The nanobody covers a surface of a bacterial putative pre-16S rRNA nuclease where an exposed strand runs between helices and loops, mixing hydrophobic patches with charged side chains. All structures and shifts in binding described here are computed rather than measured.

Target sequence: MKVLSIDFGTKRVGLAISDPDQIFAFPYKVMERTTRDAMFSELLEIIENEKVGDIVIGLPLSLDGEDTLTTRQVRNFAASLERRVDLPIHLVDERLSSIAAEDELKEAGLWDRKRKKNLDSQAAKIILETWLARA

Starting nanobody: EVQLVESGGGVVQPGGSLRLSCAASGFTLSKELLYWYRQAAGIERELIASIYGNGRGLYVKSVKGRFTISRDNSENTMYLQMNSLRAEDTGLYYCATLPWLTVGSPAILHWGQGTLVTVSS

A model of the two together, with the target as the first chain:
């Protein structure tokens, strides 16, 4: 089954997805934030349609590893998603993923400062790659 | 008991190189998120490198291109190769690990005691 990764933000939600064998990660989608119910409905639809078996959510810790307000917002999102799905949910430190995502987009010639939305799905890909390489 | 022990610090001239080691005991490094931090006198500890994605090193701008993080799972050890060292790289260098988290788990880093790097002429 595939793994879905989520870079949760207040304005946008970046998504990446694995292949069924969990070897590769691909940027999937950037969702604009709508109502809470609409966001979760779209996520549940993606989870069902893509045959997702595990979820990974980026956790934005401070540089010293402590929780911030943003960290609390992500933890609340993760708890709400856990109540809606019967799937394992894992949290992954994302502190450097945005920097890495920008660098990868620049290397590929795809970075455009006016289209920072690409950064969110690329950051989700980095989070997913980190999870897939864990063993 | 979880233990991280850094070594390899020392005094080096600008432009020189050092290789830091972080040996882990009581747990398996390959099952943890891996980091190097540094702390200069009078400032907060800063994250400088981690392993991300498909095992590739991730670095802050000030060290990118000069430092390389790596891991040797057979020795349960991670490394920081530091090249082209500068005076501003002087500080106490820590390795740190974070276990994979579940919903509701606190994020508690495990820290080494640090190894001192001094870059001076």
């Amino acid at each position: 089954m595939k793994v879905l990764s989520i870079d949760f933000g207040t304005k946008r939600v970046g998504l990446a997805i694995s292949d069924p064998d969990q070897i590769f990660a691909f940027p999937y989608k950037v969702m604009e934030r709508t109502t809470r119910d609409a966001m979760f409905s779209e996520l549940l639809e993606i989870i069902e349609n893509e045959k997702v078996g595990d979820i990974v959510i980026g956790l934005p810790l401070s540089l010293d590893g402590e929780d911030t307000l943003t960290t609390r917002q992500v933890r609340n999102f993760a708890a709400s998603l856990e109540r809606r799905v019967d799937l394992p949910i894992h949290l992954v430190d994302e502190r450097l993923s945005s920097i890495a995502a920008e660098d990868e987009l620049k290397e590929a010639g795809l970075w455009d400062r006016k289209r920072k939305k690409n950064l969110d799905s690329q950051a989700a890909k980095i989070i997913l790659e980190t999870w897939l390489a864990r063993a | 008991e979880v233990q991280l022990v850094e070594s390899g610090g020392g005094v080096v001239q600008p432009g020189g190189s050092l290789r830091l080691s972080c040996a882990a005991s009581g747990f398996t490094l390959s099952k943890e998120l891996l980091y190097w931090y540094r702390q200069a006198a009078g400032i907060e500890r800063e994250l400088i490198a981690s392993i991300y994605g498909n095992g590739r090193g991730l670095y802050v701008k000030s060290v990118k291109g000069r430092f390389t993080i790596s891991r040797d799972n057979s020795e349960n050890t991670m490394y920081l190769q530091m090249n082209s060292l500068r005076a501003e790289d002087t500080g106490l260098y820590y390795c740190a690990t974070l276990p994979w988290l579940t919903v509701g788990s606190p994020a508690i880093l495990h820290w080494g005691q640090g190894t001192l790097v001094t870059v001076s002429s």

Numbering is sequential along each chain, without an antibody scheme. In the binder's CDR3, Trp100 lies against target Val92, Thr130, Trp131 and Arg134, while Leu101 pairs with the strand at target Leu91. CDR1, CDR2 and the framework extend the interface over target Asp93, Arg95, Leu96 and Glu104. Each variant is made from, and compared with, the baseline, meaning the best design so far.

## Variant 1: positions 33, 102 and 103

This variant combines Leu33→His, Thr102→Val and Val103→Ile. Leu33 grazes target Asp93 and Thr130, Thr102 grazes target Ile89 and Leu91, and Val103 nestles among target Ala78, Ala79, Glu82 and Ile89. Predicted affinity goes down sharply. No reliable pose emerges, so blame cannot be apportioned.

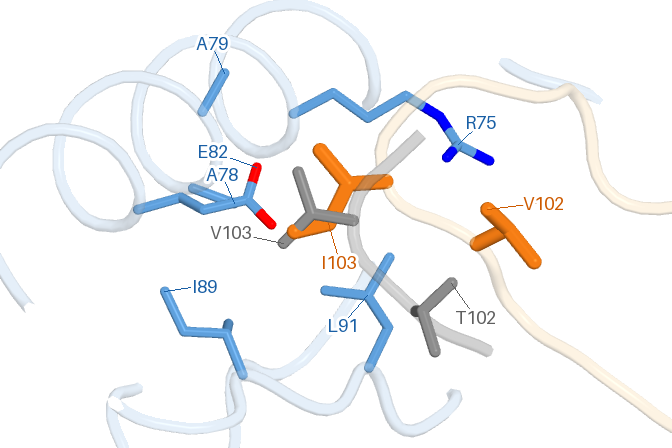
Val103→Ile and Thr102→Val, with old side chains gray, new ones orange, and target residues including Glu82, Ile89 and Leu91 blue. Throughout, dashed lines are the polar contacts of just the one model drawn; the text follows the consensus of the predictions, so the two can differ.

## Variant 2: position 105

Ser105→Phe alters a CDR3 residue whose backbone hydrogen-bonds to target Arg75. With it, the binder is predicted to hold the target far less firmly. Its placement becomes uncertain; perhaps the loop cannot accommodate a bulky ring here.

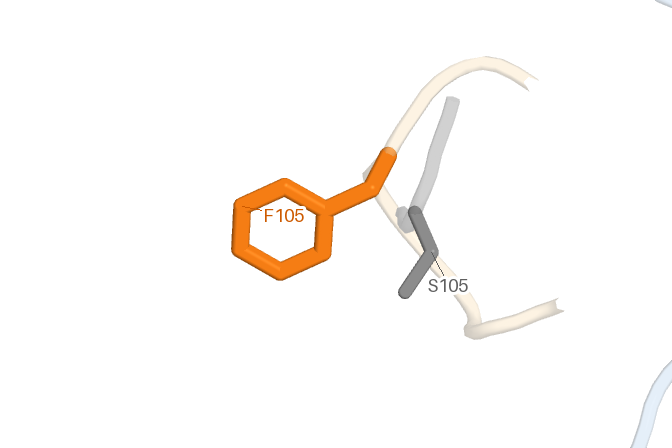
Ser105→Phe, with no target residue near enough to draw.

## Variant 3: positions 53 and 109

Gly53→Tyr in CDR2 accompanies Leu109→His in CDR3. The glycine brushes target Thr130 and Ala133, the leucine target Asp64, Gly65 and Arg95. Where both are made, computed affinity falls steeply. There is no dependable complex to inspect, though a ring replacing glycine may crowd the neighbouring target helix.

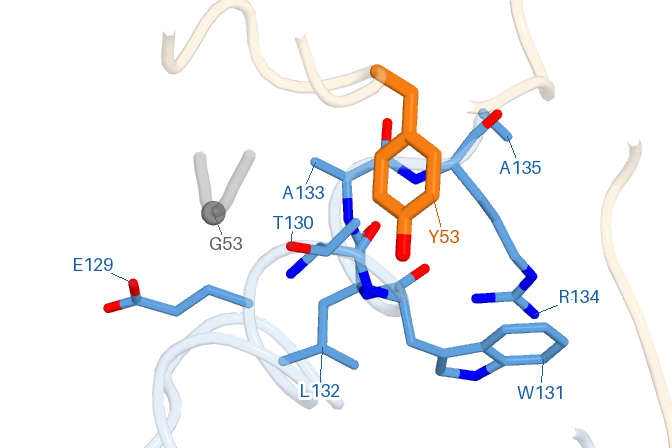
Gly53→Tyr laid onto the baseline pose, beside target Glu129 to Ala135.

## Variant 4: positions 104 and 109

Gly104→Arg and Leu109→Phe change CDR3 residues that only skim the target, at its Arg75 and around its Gly65 respectively. The resulting sequence is predicted to bind more tightly and becomes the baseline.

Arg104 forms a salt bridge with target Glu82, and Phe109 rests on target Gly65. The binder's Val103 gains a backbone hydrogen bond to target Arg75, while its Leu58 leaves target Ala100. Either the charge pair or the added packing could explain the gain.

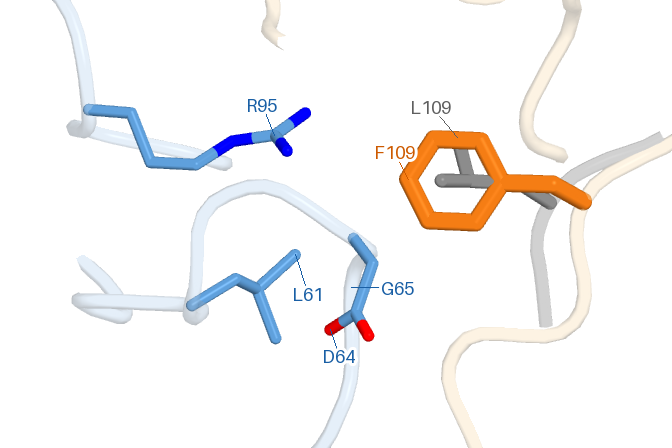
Leu109→Phe beside target Leu61, Asp64, Gly65 and Arg95.

## Variant 5: positions 30, 58 and 59

Ser30→Ala in CDR1 joins Leu58→Asp and Tyr59→Ile in CDR2. Ser30 has no lasting contact, Leu58 lies on target Leu96, and Tyr59 grazes target Leu96 and Ile99. Predicted affinity goes down. Asp58 still meets target Leu96, but binder Arg56 loses its salt bridge to target Glu104. A carboxylate against a hydrophobic side chain is one plausible cost.

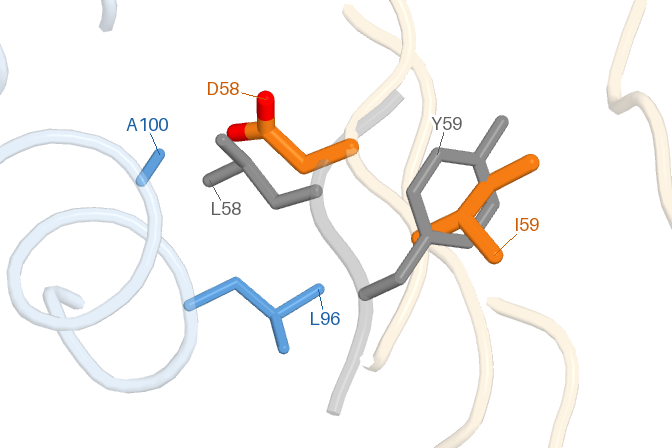
Leu58→Asp and Tyr59→Ile near target Leu96 and Ala100.

## Variant 6: position 107

Ala107→Asp replaces a small CDR3 side chain resting on target Leu61. With it, the binder is expected to hold the target less firmly. Asp107 keeps that contact, reaches target Gly65 and pairs with target Arg75, but also approaches target Asp67. Repulsion and partial burial of the charge probably outweigh the salt bridge.

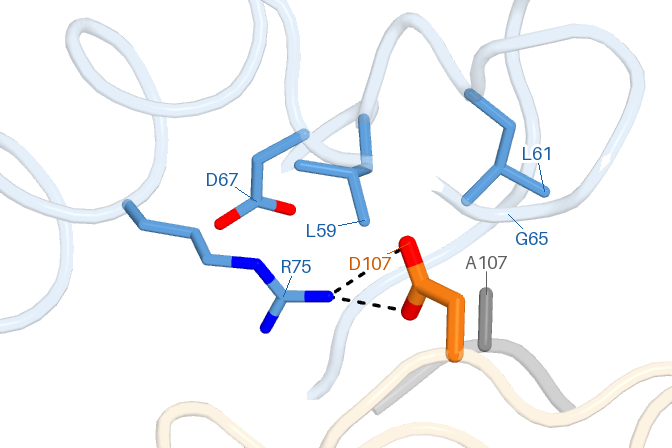
Ala107→Asp among target Leu61, Gly65, Asp67 and Arg75.

## Variant 7: positions 101 and 107

Leu101→Tyr and Ala107→Leu enlarge the CDR3 residues lying on target Leu91 and Leu61 respectively. Where both are made, modelled affinity drops greatly. The binder cannot be placed with confidence, possibly because one or both sites lack room.

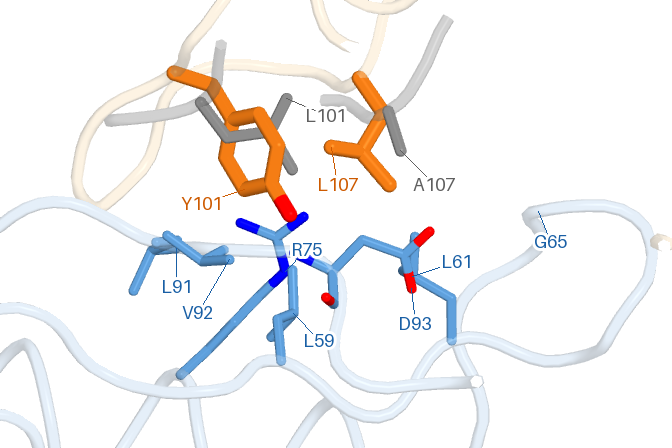
Leu101→Tyr and Ala107→Leu near target Leu59, Leu61 and Leu91.

## Variant 8: positions 58 and 98

Leu58→Val shortens the CDR2 contact with target Leu96, and Leu98→Phe enlarges a CDR3 residue just reaching target Leu61. This sequence is predicted to bind much more loosely. Both changes preserve hydrophobicity, and without a trustworthy pose the loss remains unexplained.

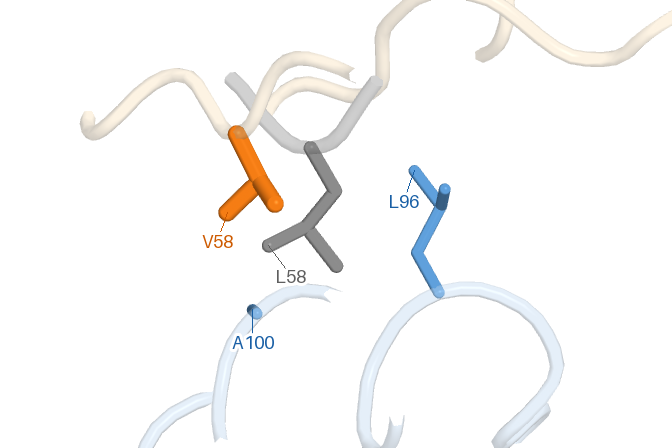
Leu58→Val beside target Leu96 and Ala100.

## Variant 9: position 35

Tyr35→Arg replaces a CDR1 ring that both leans on and hydrogen-bonds to target Asp93. Predicted affinity goes down. Arg35 forms a salt bridge with that aspartate but sits close to target Arg95. Neutral tyrosine likely suits this spot because it engages the acid without repelling the adjacent base.

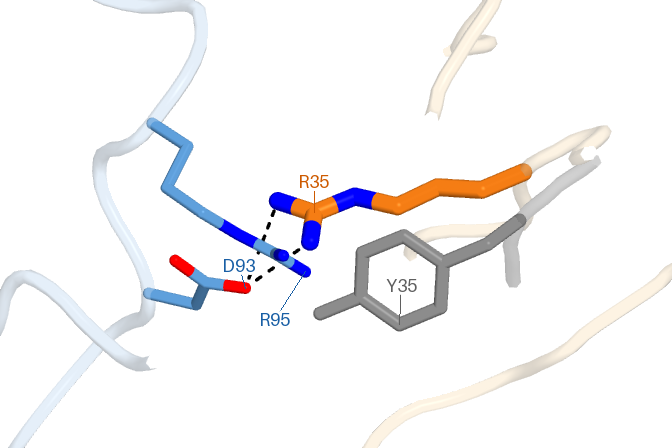
Tyr35→Arg with target Asp93 and Arg95.

## Variant 10: positions 52, 56 and 109

Tyr52→Lys and Arg56→Met in CDR2 come with Phe109→Asn. Tyr52 contacts target Ile126 and hydrogen-bonds to target Glu104 and Glu129; Arg56 pairs with target Glu104; Phe109 covers target Gly65. With these changes, the modelled binder holds the target far less firmly. No pose is well supported, although methionine necessarily forfeits the salt bridge, which may contribute.

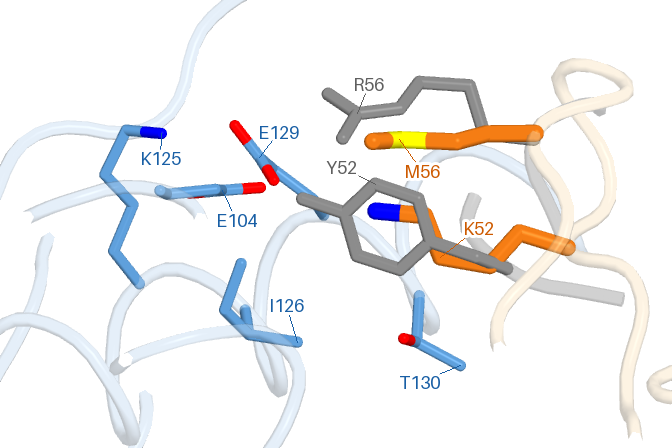
Tyr52→Lys and Arg56→Met near target Glu104, Ile126 and Glu129.

## Variant 11: position 52

Tyr52→Ala removes the ring that meets target Glu104, Ile126 and Glu129. Where it is made, predicted affinity climbs, and the change is carried forward.

Ala52 now sits against target Thr130, as does binder Leu33. The binder's Asn54 reaches target Ala133, and its Lys61 target Ile99. The smaller residue may let the surrounding surface settle closer, more than repaying the lost hydrogen bonds, which water can often replace.

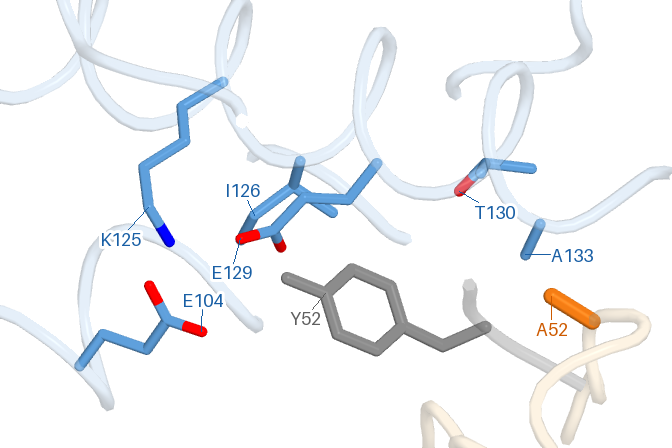
Tyr52→Ala beside target Glu104, Ile126, Glu129 and Thr130.

## Variant 12: positions 100 to 102

Trp100→Ala, Leu101→Tyr and Thr102→Tyr rewrite part of CDR3. Trp100 occupies the patch around target Trp131, Leu101 pairs with target Leu91, and Thr102 skims target Arg75, Ile89 and Leu91. The sequence is computed to bind far more loosely. No credible complex results. Losing the broad indole is a plausible cause, but Leu101→Tyr also features in variant 7.

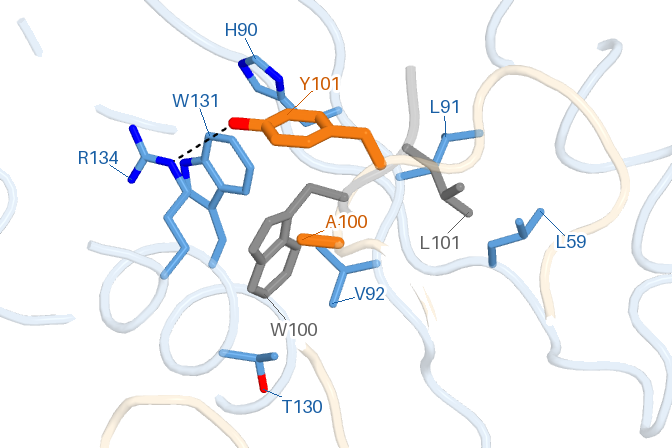
Trp100→Ala and Leu101→Tyr near target Leu91, Val92, Trp131 and Arg134.

## Variant 13: positions 32, 105 and 106

Glu32→Tyr in CDR1 joins Ser105→Asp and Pro106→Gln in CDR3. Glu32 has no stable contact; Ser105 makes a backbone hydrogen bond to target Arg75, which Pro106 only brushes. Predicted affinity goes up markedly, and all three changes enter the baseline.

Their own contacts are essentially unaltered. Elsewhere, binder Leu58 gains target Ile126 and binder Phe109 gains target Asp64, while some CDR1 and CDR2 contacts lapse. These shifts do not explain so large a gain. Attraction between Asp105 and target Arg75, or a loop freed of proline, may help, but neither is isolated.

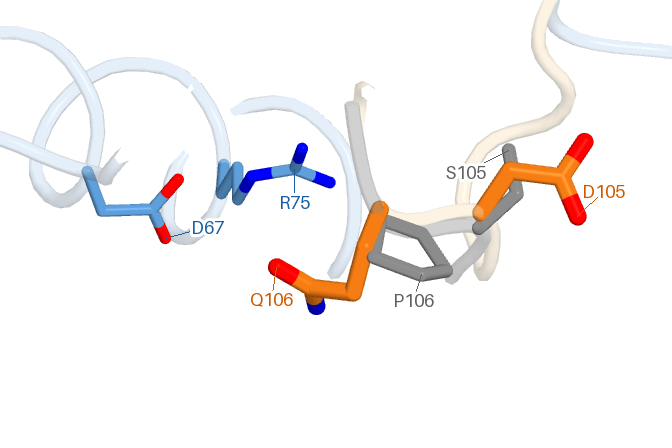
Ser105→Asp and Pro106→Gln near target Asp67 and Arg75.

## Variant 14: position 102

Thr102→Arg lengthens a CDR3 residue in light contact with target Ile89 and Leu91. With it, the binder is predicted to hold the target less firmly. Arg102 stays marginal and finds no acidic partner. Other binder residues actually gain contacts, so the cause is unclear.

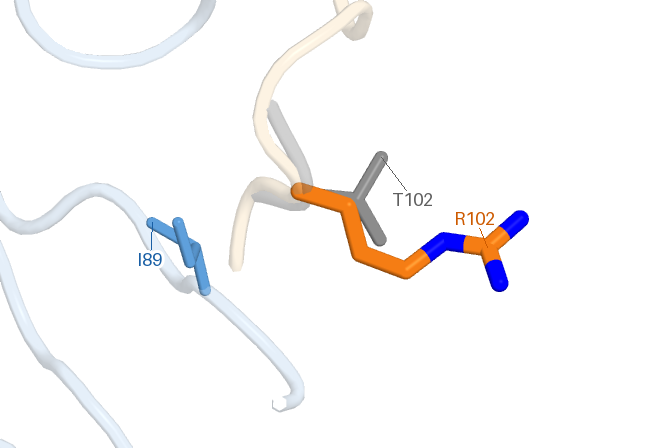
Thr102→Arg beside target Ile89.

## Variant 15: position 109

Phe109→Tyr adds a hydroxyl to the ring covering target Asp64 and Gly65. Where it is made, expected affinity falls sharply. Tyr109 hydrogen-bonds to target Arg95 but leaves target Asp64, and binder Tyr37 loses its bond to the backbone of target Leu63. The hydroxyl appears to disturb an existing polar network.

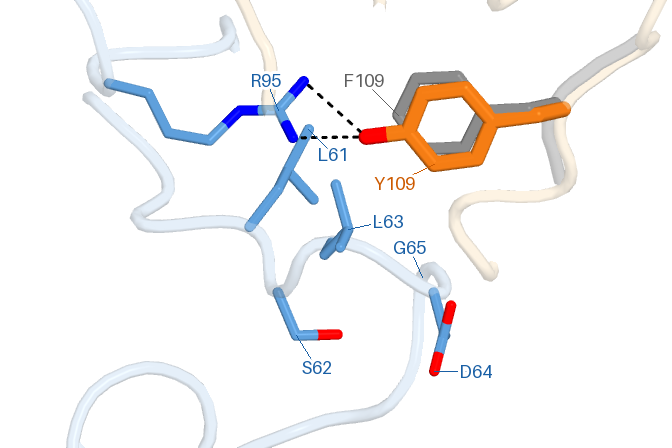
Phe109→Tyr beside target Leu63, Asp64, Gly65 and Arg95.

## Variant 16: position 101

Leu101→Ser shrinks the CDR3 residue that both packs against target Leu91 and bonds to its backbone. This sequence is predicted to bind much more loosely. The backbone bond survives but the packing disappears; binder Asp105 also loses its bond to target Arg75, and binder Ala107 leaves target Leu61. The leucine side chain probably anchors the wider loop.

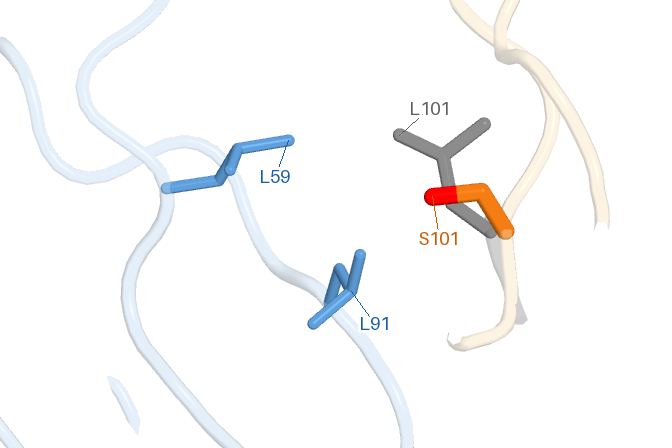
Leu101→Ser with target Leu59 and Leu91.

## Variant 17: position 109

Phe109→Leu restores the starting residue in place of the ring on target Asp64 and Gly65. Predicted affinity stays about the same, and the baseline keeps phenylalanine. Leu109 still contacts target Asp64, so either nonpolar residue seems adequate. This points to Gly104→Arg as the likelier contributor in variant 4, although the background now differs.

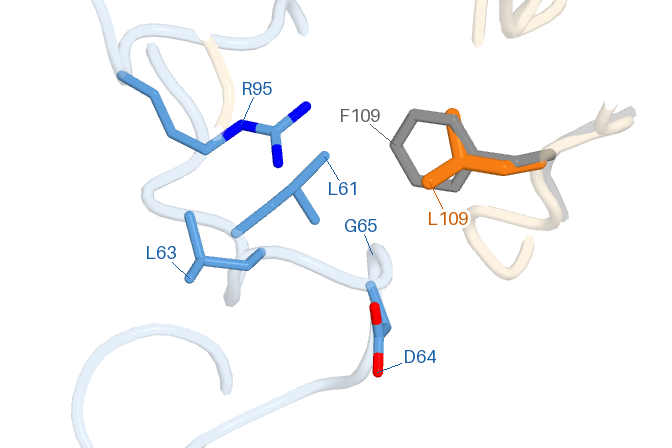
Phe109→Leu near target Asp64, Gly65 and Arg95.

## The resulting design

The best design carries Glu32→Tyr, Tyr52→Ala, Gly104→Arg, Ser105→Asp, Pro106→Gln and Leu109→Phe. Its interface is confidently modelled, and its predicted binding is far stronger than at the start.

Final sequence: EVQLVESGGGVVQPGGSLRLSCAASGFTLSKYLLYWYRQAAGIERELIASIAGNGRGLYVKSVKGRFTISRDNSENTMYLQMNSLRAEDTGLYYCATLPWLTVRDQAIFHWGQGTLVTVSS

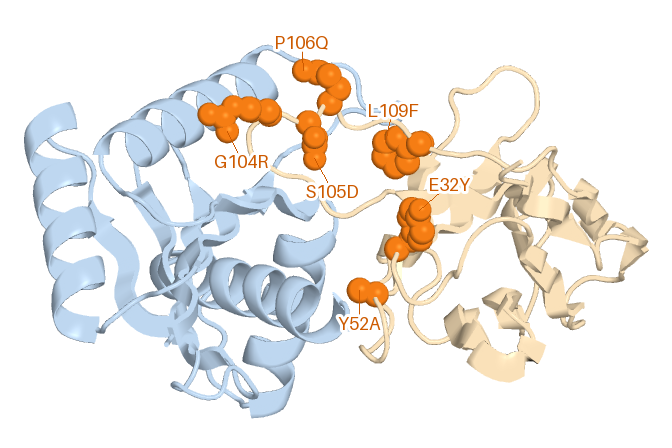
The final complex, with the target pale blue, the binder pale orange and side chains differing from the start as orange spheres.

## What the target wants from a binder

The predictions favor a hydrophobic CDR3 core, most clearly Leu101 on target Leu91. Binder Trp100 beside target Trp131 and Val103 on target Ile89 complete it, though neither is varied alone. Around this core they favor a small neutral residue at binder position 107, phenylalanine or leucine at 109, and arginine at 104 facing target Glu82. The binder's Tyr32, Asp105 and Gln106 are supported only as a group.

Outside CDR3, the favored binder has alanine at 52, keeps Tyr35 and Tyr37 bonded to target Asp93, Arg95 and Leu63, and retains Leu58 on target Leu96 and Arg56 opposite target Glu104. The predictions disfavor phenylalanine at binder position 105, tyrosine at 109, serine at 101 and arginine at 102. They also disfavor charges such as binder Arg35 or Asp107, whose salt bridges come with a like charge close by.